The target is ribonuclease VapC from Katanobacteria.

Target sequence: MVIVDTSIIIDHLRQTSPDATLLEKLFATEGEGSIAVSTISVQELYAGKSTLDPVKEGHLTKLLSRLVLIPYSLETAQLAGRLSRDMSGYLRFADAAIAATALLKGCPVATLNVKDFEKIEGLKVYRV

Starting minibinder sequence: SIEEESEELIKEIREKEKRIDGLIKELKKRGNEEEFKKFMAIHERMKMGFELFLDDDDDETPEERKRDLEKMKRDKEKYLKRVEKALS

Structure prediction before any mutation:
């Protein structure tokens, strides 16, 4: 299982090229049942203006239906808080949440922001 | 004007989207359900990316906006050719 961060999903949604996106390549390589996303990323996506438009929201929910949704649990929140504390606050709130999710699942993270996640001890970053 | 040229590009892109949609539906009529699903998924993603571009409030100059629209038109033309090849 591979956990995608919000950047992977945004890149896919905004892509105008007919060539495969990183997310499409992940689906092809790992299978659709193997690509997961945290509900923290869902919160970030719904903060966008596109969800004011029912058609654009429909496209987002259709994409989300192809992903394994991982709820943001109490245990995950506790680990995310410890990560934020231990990294002296350099880690974005959502990145800490996504990293904690991946650590607890024993899964790599796929992201466009590799440098932000590489700093986290024990976290595997998916290599393309 | 650059703004009028950009509006014309938008109209051309939407016309290509309609043509692509019709051709992909022809794949379904021919019983090519797997190809239909693959082509439709990319078509719908490209349409969403275009609509998100149109809604974007970013700091592009009119010249940069036109250049991006020209690229999107070329992307649609590239995809149209792929769909036509699949039907040939």

All structures and binding effects described here come from computation rather than measurement.

The first trial swaps the binder's glutamate 51 to phenylalanine, in its second helix, and aspartate 75 to leucine, in its third. The pair is predicted to be very damaging. Phe51 gains contact with the target's Val55 and Lys56, but Leu75 cannot make the hydrogen bond that Asp75 offered to target Thr16. The binder's Arg82 also loses its hydrogen bond to the backbone of target Pro18. Either swap could be responsible.

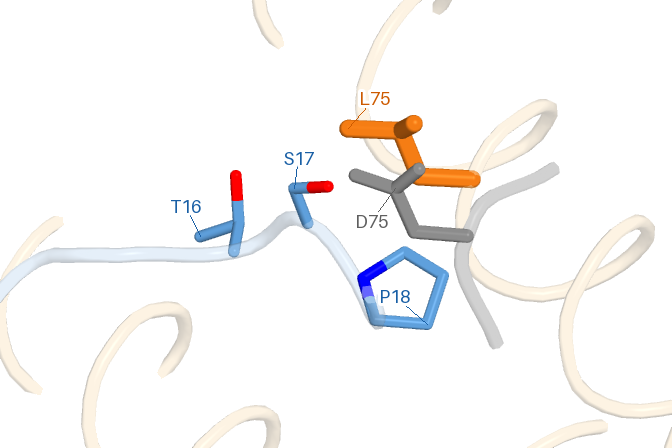
Aspartate 75 to leucine beside Thr16, Ser17 and Pro18, with the old side chain in gray, the new one in orange and the target's residues in blue. Here and below, any dashes link polar atoms that lie close in one sampled model; a bond that most other predictions lack is treated as absent in the text.

Next, methionine 48 goes to leucine and glycine 49 to tyrosine, both in the second helix. The predicted damage is severe, and the binder can no longer be placed reliably. Met48 lay against the target's Lys56 and His59, while Gly49 skimmed the target from Leu13 to Thr16. A ring may not fit where glycine sat so close, though the leucine could also contribute.

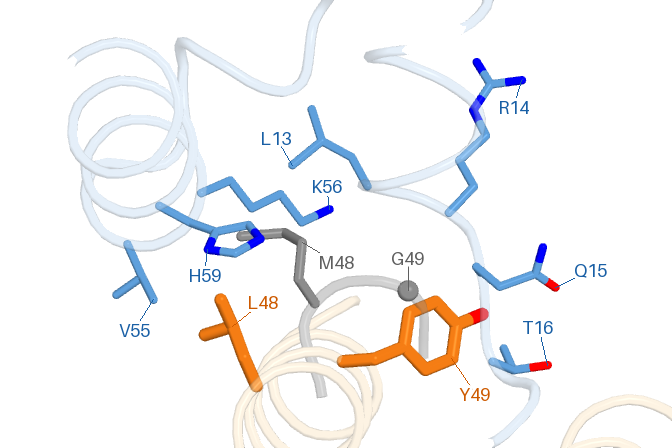
Glycine 49 to tyrosine and methionine 48 to leucine, with target Leu13 to Thr16, Lys56 and His59.

Swapping phenylalanine 50 to tyrosine and lysine 71 to threonine is predicted to be damaging. Either ring at position 50 only grazes the target's Thr16, and Thr71 gives up the faint contact that Lys71 had with it. Such small differences do not explain the result.

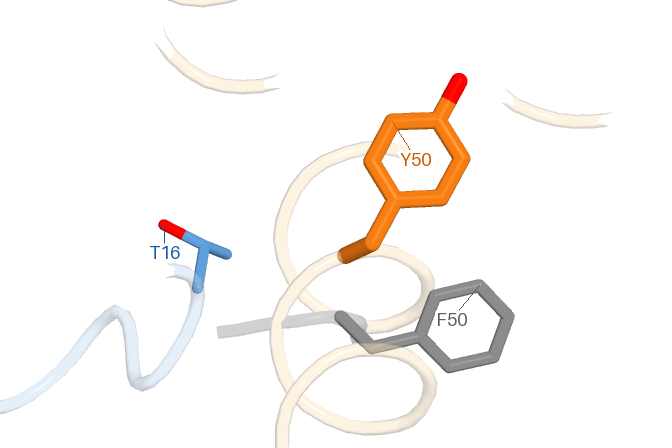
Phenylalanine 50 to tyrosine near target Thr16.

The fourth trial changes only arginine 45 to tyrosine, in the second helix. This is predicted to be highly damaging, leaving no dependable binding arrangement. Arg45 rests against the target's His12, Gln15, Thr21 and Glu24, forms a salt bridge with that glutamate, and hydrogen-bonds to the backbone of Gln15, Ser17 and Asp19. Arginine's charged tip can donate hydrogen bonds in several directions at once, which a neutral tyrosine presumably cannot replace.

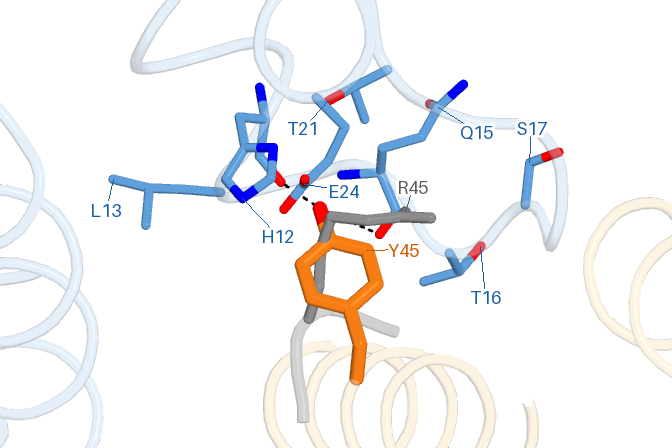
Arginine 45 to tyrosine among target His12, Gln15, Ser17, Thr21 and Glu24.

Leucine 52 to tryptophan, in the second helix, comes with aspartate 75 to serine, and the prediction is that they are damaging. Trp52 keeps leucine's contacts with the target's Leu13, Arg14 and Lys56 and adds Ser50 and Leu60. However, the short Ser75 hardly reaches target Thr16 to Pro18, and the binder's Arg45 loses contact with His12, Thr21 and the Gln15 backbone. The added surface apparently fails to cover these losses.

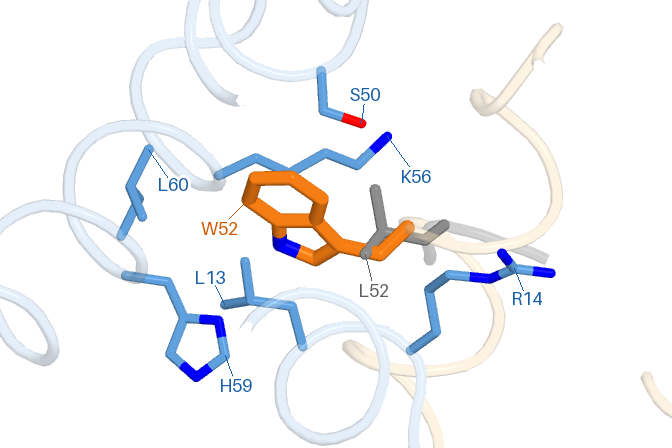
Leucine 52 to tryptophan with target Leu13, Arg14, Ser50, Lys56 and Leu60.

On its own, aspartate 75 to tyrosine is predicted to be tolerated, with about the same standing as the starting design, which is retained. The ring still lies along the target's Thr16, Ser17 and Pro18 but makes no hydrogen bond to Thr16. Its broad surface may compensate for the missing bond.

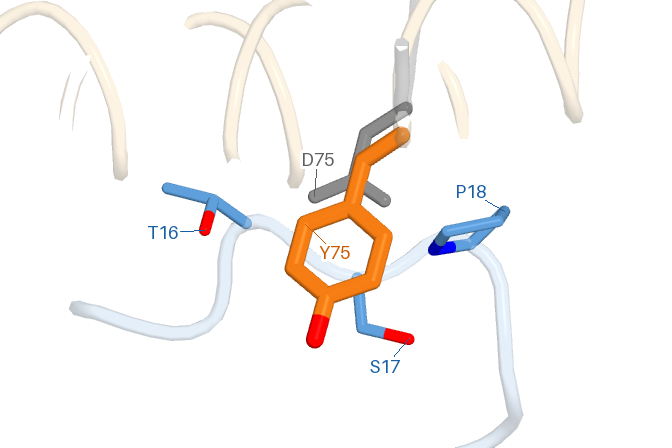
Aspartate 75 to tyrosine against target Thr16, Ser17 and Pro18.

The seventh trial combines isoleucine 42 to methionine, arginine 45 to leucine and leucine 52 to tyrosine, all in the second helix. Together they are expected to be damaging. Met42 preserves contact with target Pro18, and Tyr52 gains a hydrogen bond to the backbone of target Lys56. Leu45, though, only brushes the target's Gln15 and His59, and the binder's Asp75 loses its bond to Thr16. Given the fourth trial, removing the arginine is the likeliest cause.

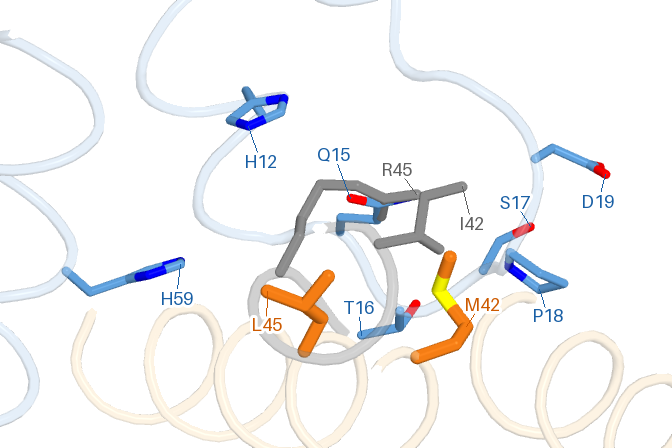
Arginine 45 to leucine and isoleucine 42 to methionine, with target His12, Gln15 to Asp19, and His59.

Methionine 48 to asparagine with aspartate 75 to histidine is predicted to be advantageous, and this becomes the best design so far. Asn48 stays against the target's His59 but lets go of Lys56. His75 keeps aspartate's contacts and adds hydrogen bonds to the backbone of target Thr16 and Ser17. A ring that both covers a loop and bonds to it is a plausible source of the gain, although this trial cannot separate the swaps.

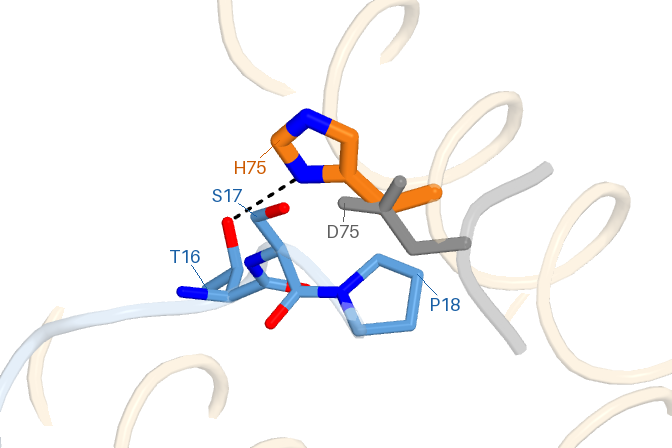
Aspartate 75 to histidine alongside target Thr16, Ser17 and Pro18.

With Asn48 and His75 carried forward, glycine 49 goes to glutamine and aspartate 56, in the loop after the second helix, goes to proline. Heavy damage is predicted, and no trustworthy complex emerges. Glutamine may crowd the target's Leu13 to Thr16. The binder's Asp56 had no stable partner on the target, but a rigid proline could distort its loop.

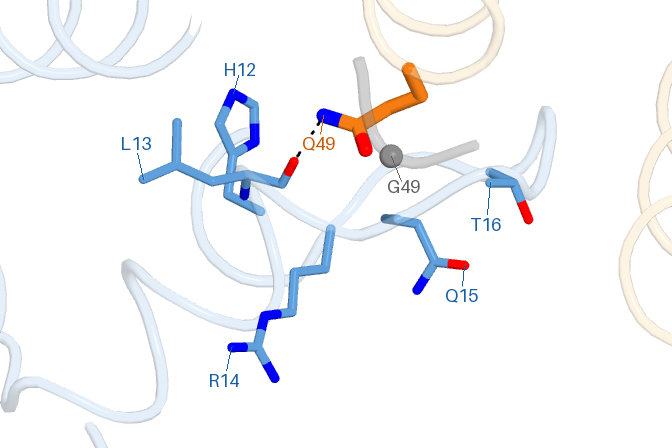
Glycine 49 to glutamine facing target His12 to Thr16.

The tenth trial swaps aspartate 55 to lysine, aspartate 56 to alanine and aspartate 57 to glutamate, where the second helix runs into the loop. The set is predicted to be damaging. Asp55 paired with the target's Lys56 but sat near its like-charged Asp53, with which Lys55 now forms a salt bridge. Ala56 meets target Ser50, and Glu57 pairs with target Lys49. Yet the binder shifts, and its Arg45 loses His12, Thr21 and the bond to the Asp19 backbone. Better local charge matching may come at the expense of that anchor.

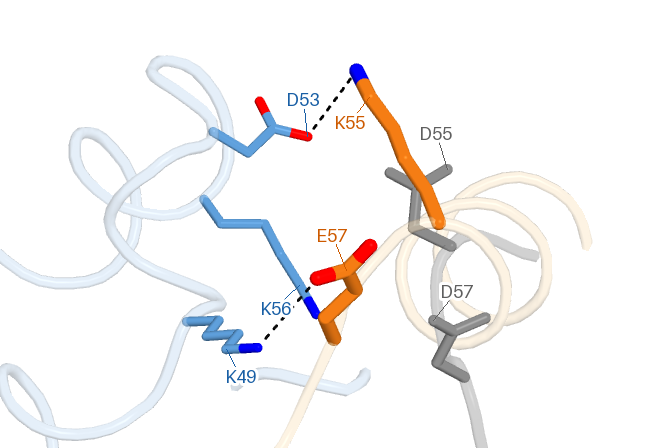
Aspartate 55 to lysine and aspartate 57 to glutamate, with target Lys49, Asp53 and Lys56.

Returning histidine 75 to aspartate while swapping its neighbor, lysine 76 to alanine, is predicted to be damaging. Asp75 touches the target's Ser17 and Pro18 without any of histidine's hydrogen bonds, and position 76 has no lasting target contact in either form. The binder moves, gaining contacts with target Arg14 and Lys49 while Arg45 loosens as in the previous trial.

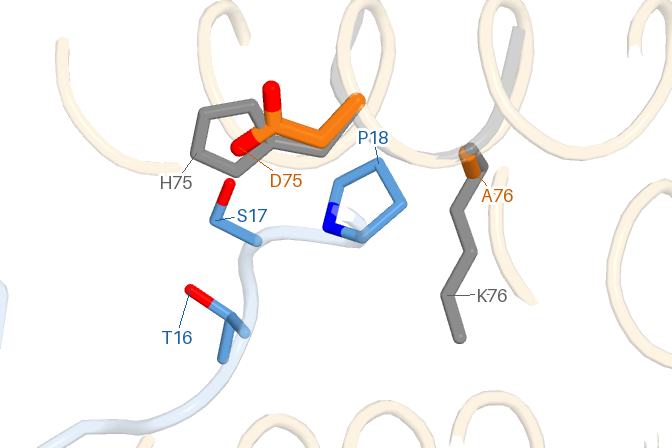
Histidine 75 to aspartate and lysine 76 to alanine near target Thr16 to Pro18, with the old binder laid onto the new pose.

Lengthening a single loop residue, aspartate 56 to glutamate, is damaging in the prediction. Glu56 reaches a salt bridge with the target's Lys56, and the binder's Glu60 and Asp68 pair with target Arg14. Once more, however, Arg45 loses its hold on the target's His12, Thr21 and Asp19 backbone. Exposed salt bridges compete with water and may be worth less than the contacts given up.

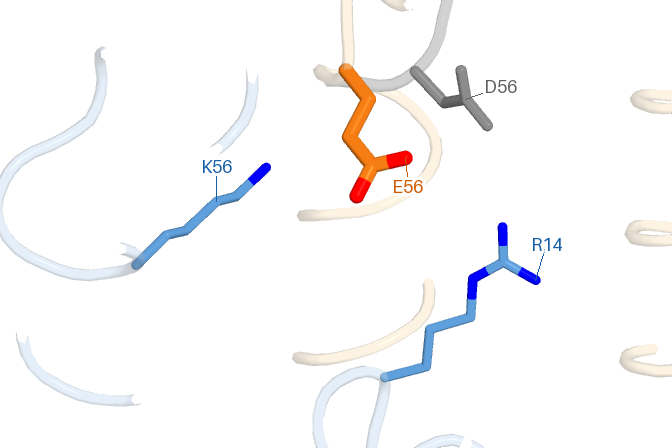
Aspartate 56 to glutamate with target Arg14 and Lys56.

The thirteenth trial makes histidine 75 to aspartate the only swap, and it is predicted to be damaging. Asp75 still lies along the target loop and hydrogen-bonds to Thr16, but the bonds to the Thr16 and Ser17 backbone disappear, while the binder's Asp56 gains a salt bridge with target Arg14. Because Asn48 is unchanged, this isolates a predicted benefit of histidine, probably from those backbone bonds.

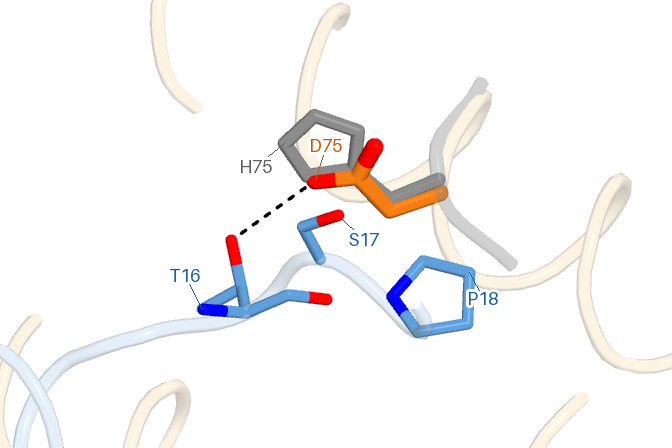
Histidine 75 to aspartate beside target Thr16, Ser17 and Pro18.

Leucine 52 to isoleucine is predicted to be advantageous and joins the best design so far. Both side chains touch the target's Leu13, Arg14 and Lys56, so the contacts do not account for the gain. Isoleucine branches closer to the backbone, and that shape may sit more snugly against the leucine and the nonpolar stems of the charged residues.

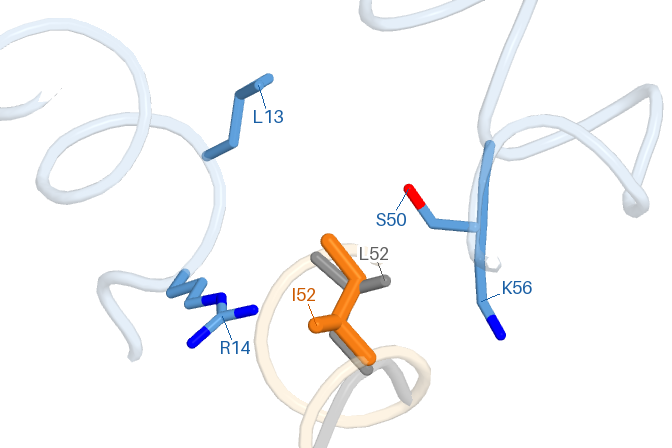
Leucine 52 to isoleucine with target Leu13, Arg14, Ser50 and Lys56.

In the third helix, arginine 82 to tryptophan is predicted to be severely damaging, and the binder's position becomes uncertain. Arg82 leans on the target's Pro18, hydrogen-bonds to its backbone and forms a salt bridge with Asp19. Tryptophan can stack on proline, but it lacks the charge and flexible reach that this spot seems to need.

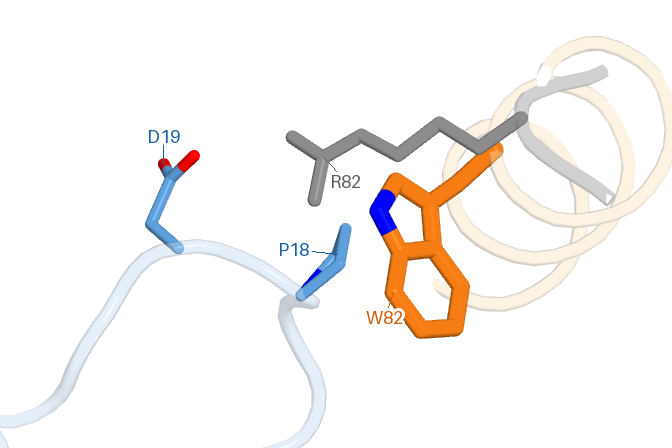
Arginine 82 to tryptophan near target Pro18 and Asp19.

The sixteenth trial swaps isoleucine 42 to threonine, glycine 49 to alanine and, in the third helix, methionine 72 to isoleucine. The combination is predicted to be advantageous, and all three are carried forward. Thr42 and Ile72 keep their predecessors' contacts with target Pro18 and Thr16, respectively. Ala49 settles against target Arg14 and Thr16, although the binder's Met46 leaves Thr16 and its Arg45 lies less closely against target Glu24. Alanine may fill a small gap and steady the helix, but no swap can be credited individually.

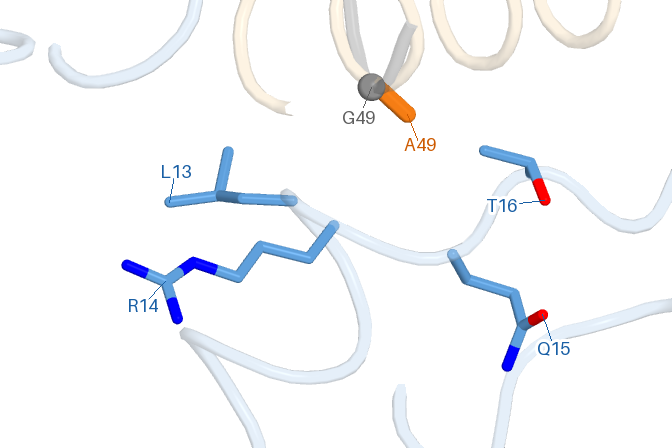
Glycine 49 to alanine facing target Leu13 to Thr16.

Taking alanine 49 to tyrosine, with nothing else changed, is predicted to be very damaging, and no convincing complex forms. The space that alanine fills beside the target's Arg14 and Thr16 appears too shallow for a ring. This fits the earlier trials that put tyrosine or glutamine here alongside other swaps.

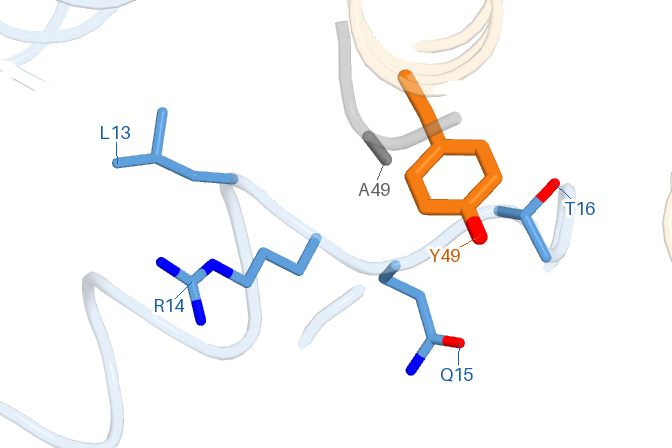
Alanine 49 to tyrosine beside target Leu13 to Thr16.

Methionine 46 to glutamate, histidine 75 to serine and lysine 78 to asparagine come next. The prediction is of major damage, with no reliable placement of the binder. Met46 covered the target's Ser17 and Pro18, His75 bonded to Thr16 and Ser17, and Lys78 touched Pro18 while pairing with Asp19. The swaps probably weaken the hold on this loop from both helices, though their shares are unknown.

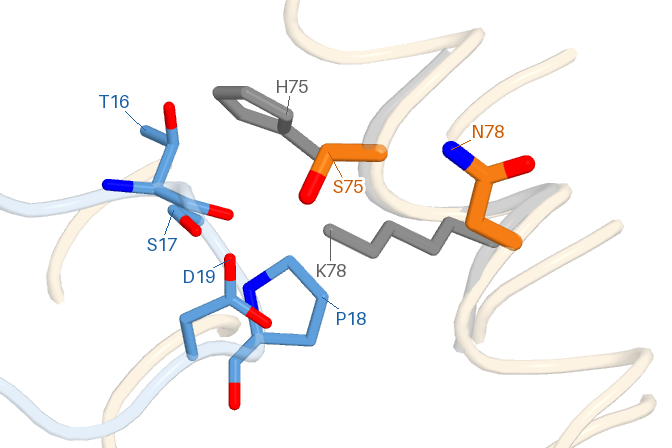
Histidine 75 to serine and lysine 78 to asparagine near target Thr16 to Asp19, with the variant laid onto the earlier design's pose.

The best design overall comes from the sixteenth trial and carries Thr42, Asn48, Ala49, Ile52, Ile72 and His75. It is predicted to be far better than the start, and its interface is modelled with confidence.

Final sequence: SIEEESEELIKEIREKEKRIDGLIKELKKRGNEEEFKKFMATHERMKNAFEIFLDDDDDETPEERKRDLEKIKRHKEKYLKRVEKALS

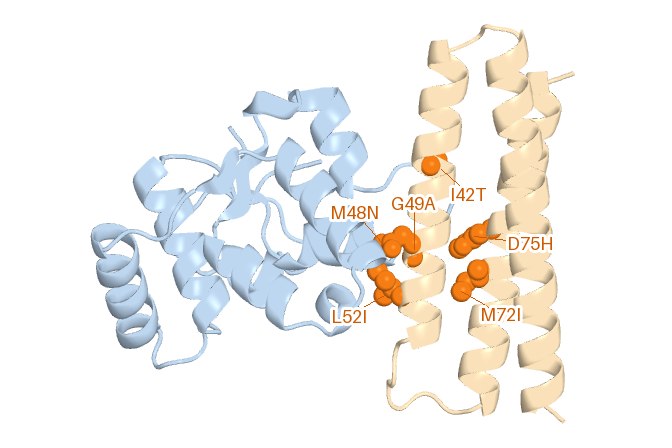
The final complex, with the target in pale blue, the binder in pale orange and the side chains that differ from the start as orange spheres.

The predictions favor a binder that clasps the target's loop from Gln15 to Asp19, bonding to its backbone and surrounding Pro18. Arginine at binder position 45 ties this loop to the target's Glu24. Arginine at 82 and lysine at 78 complement target Asp19, and histidine at 75 is the preferred partner tested for the Thr16 and Ser17 backbone. The binder's Thr42, Met46 and Tyr79 add cover around Pro18, and its Ile72 meets Thr16.

Further along the second helix, the predictions favor modest size: a very small residue such as alanine at 49, and isoleucine at 52 against the target's Leu13 and Lys56. Asparagine at 48 is accommodated beside target His59. The binder's aspartates at 55 to 57 pair with the target's Lys56, Arg14 and Lys49, respectively.

The changes to avoid are bulk at position 49, replacement of either arginine, and loss of His75's backbone bonds. Extra salt bridges or larger rings near the binder's loop also do not improve predicted binding when Arg45 loses part of its hold.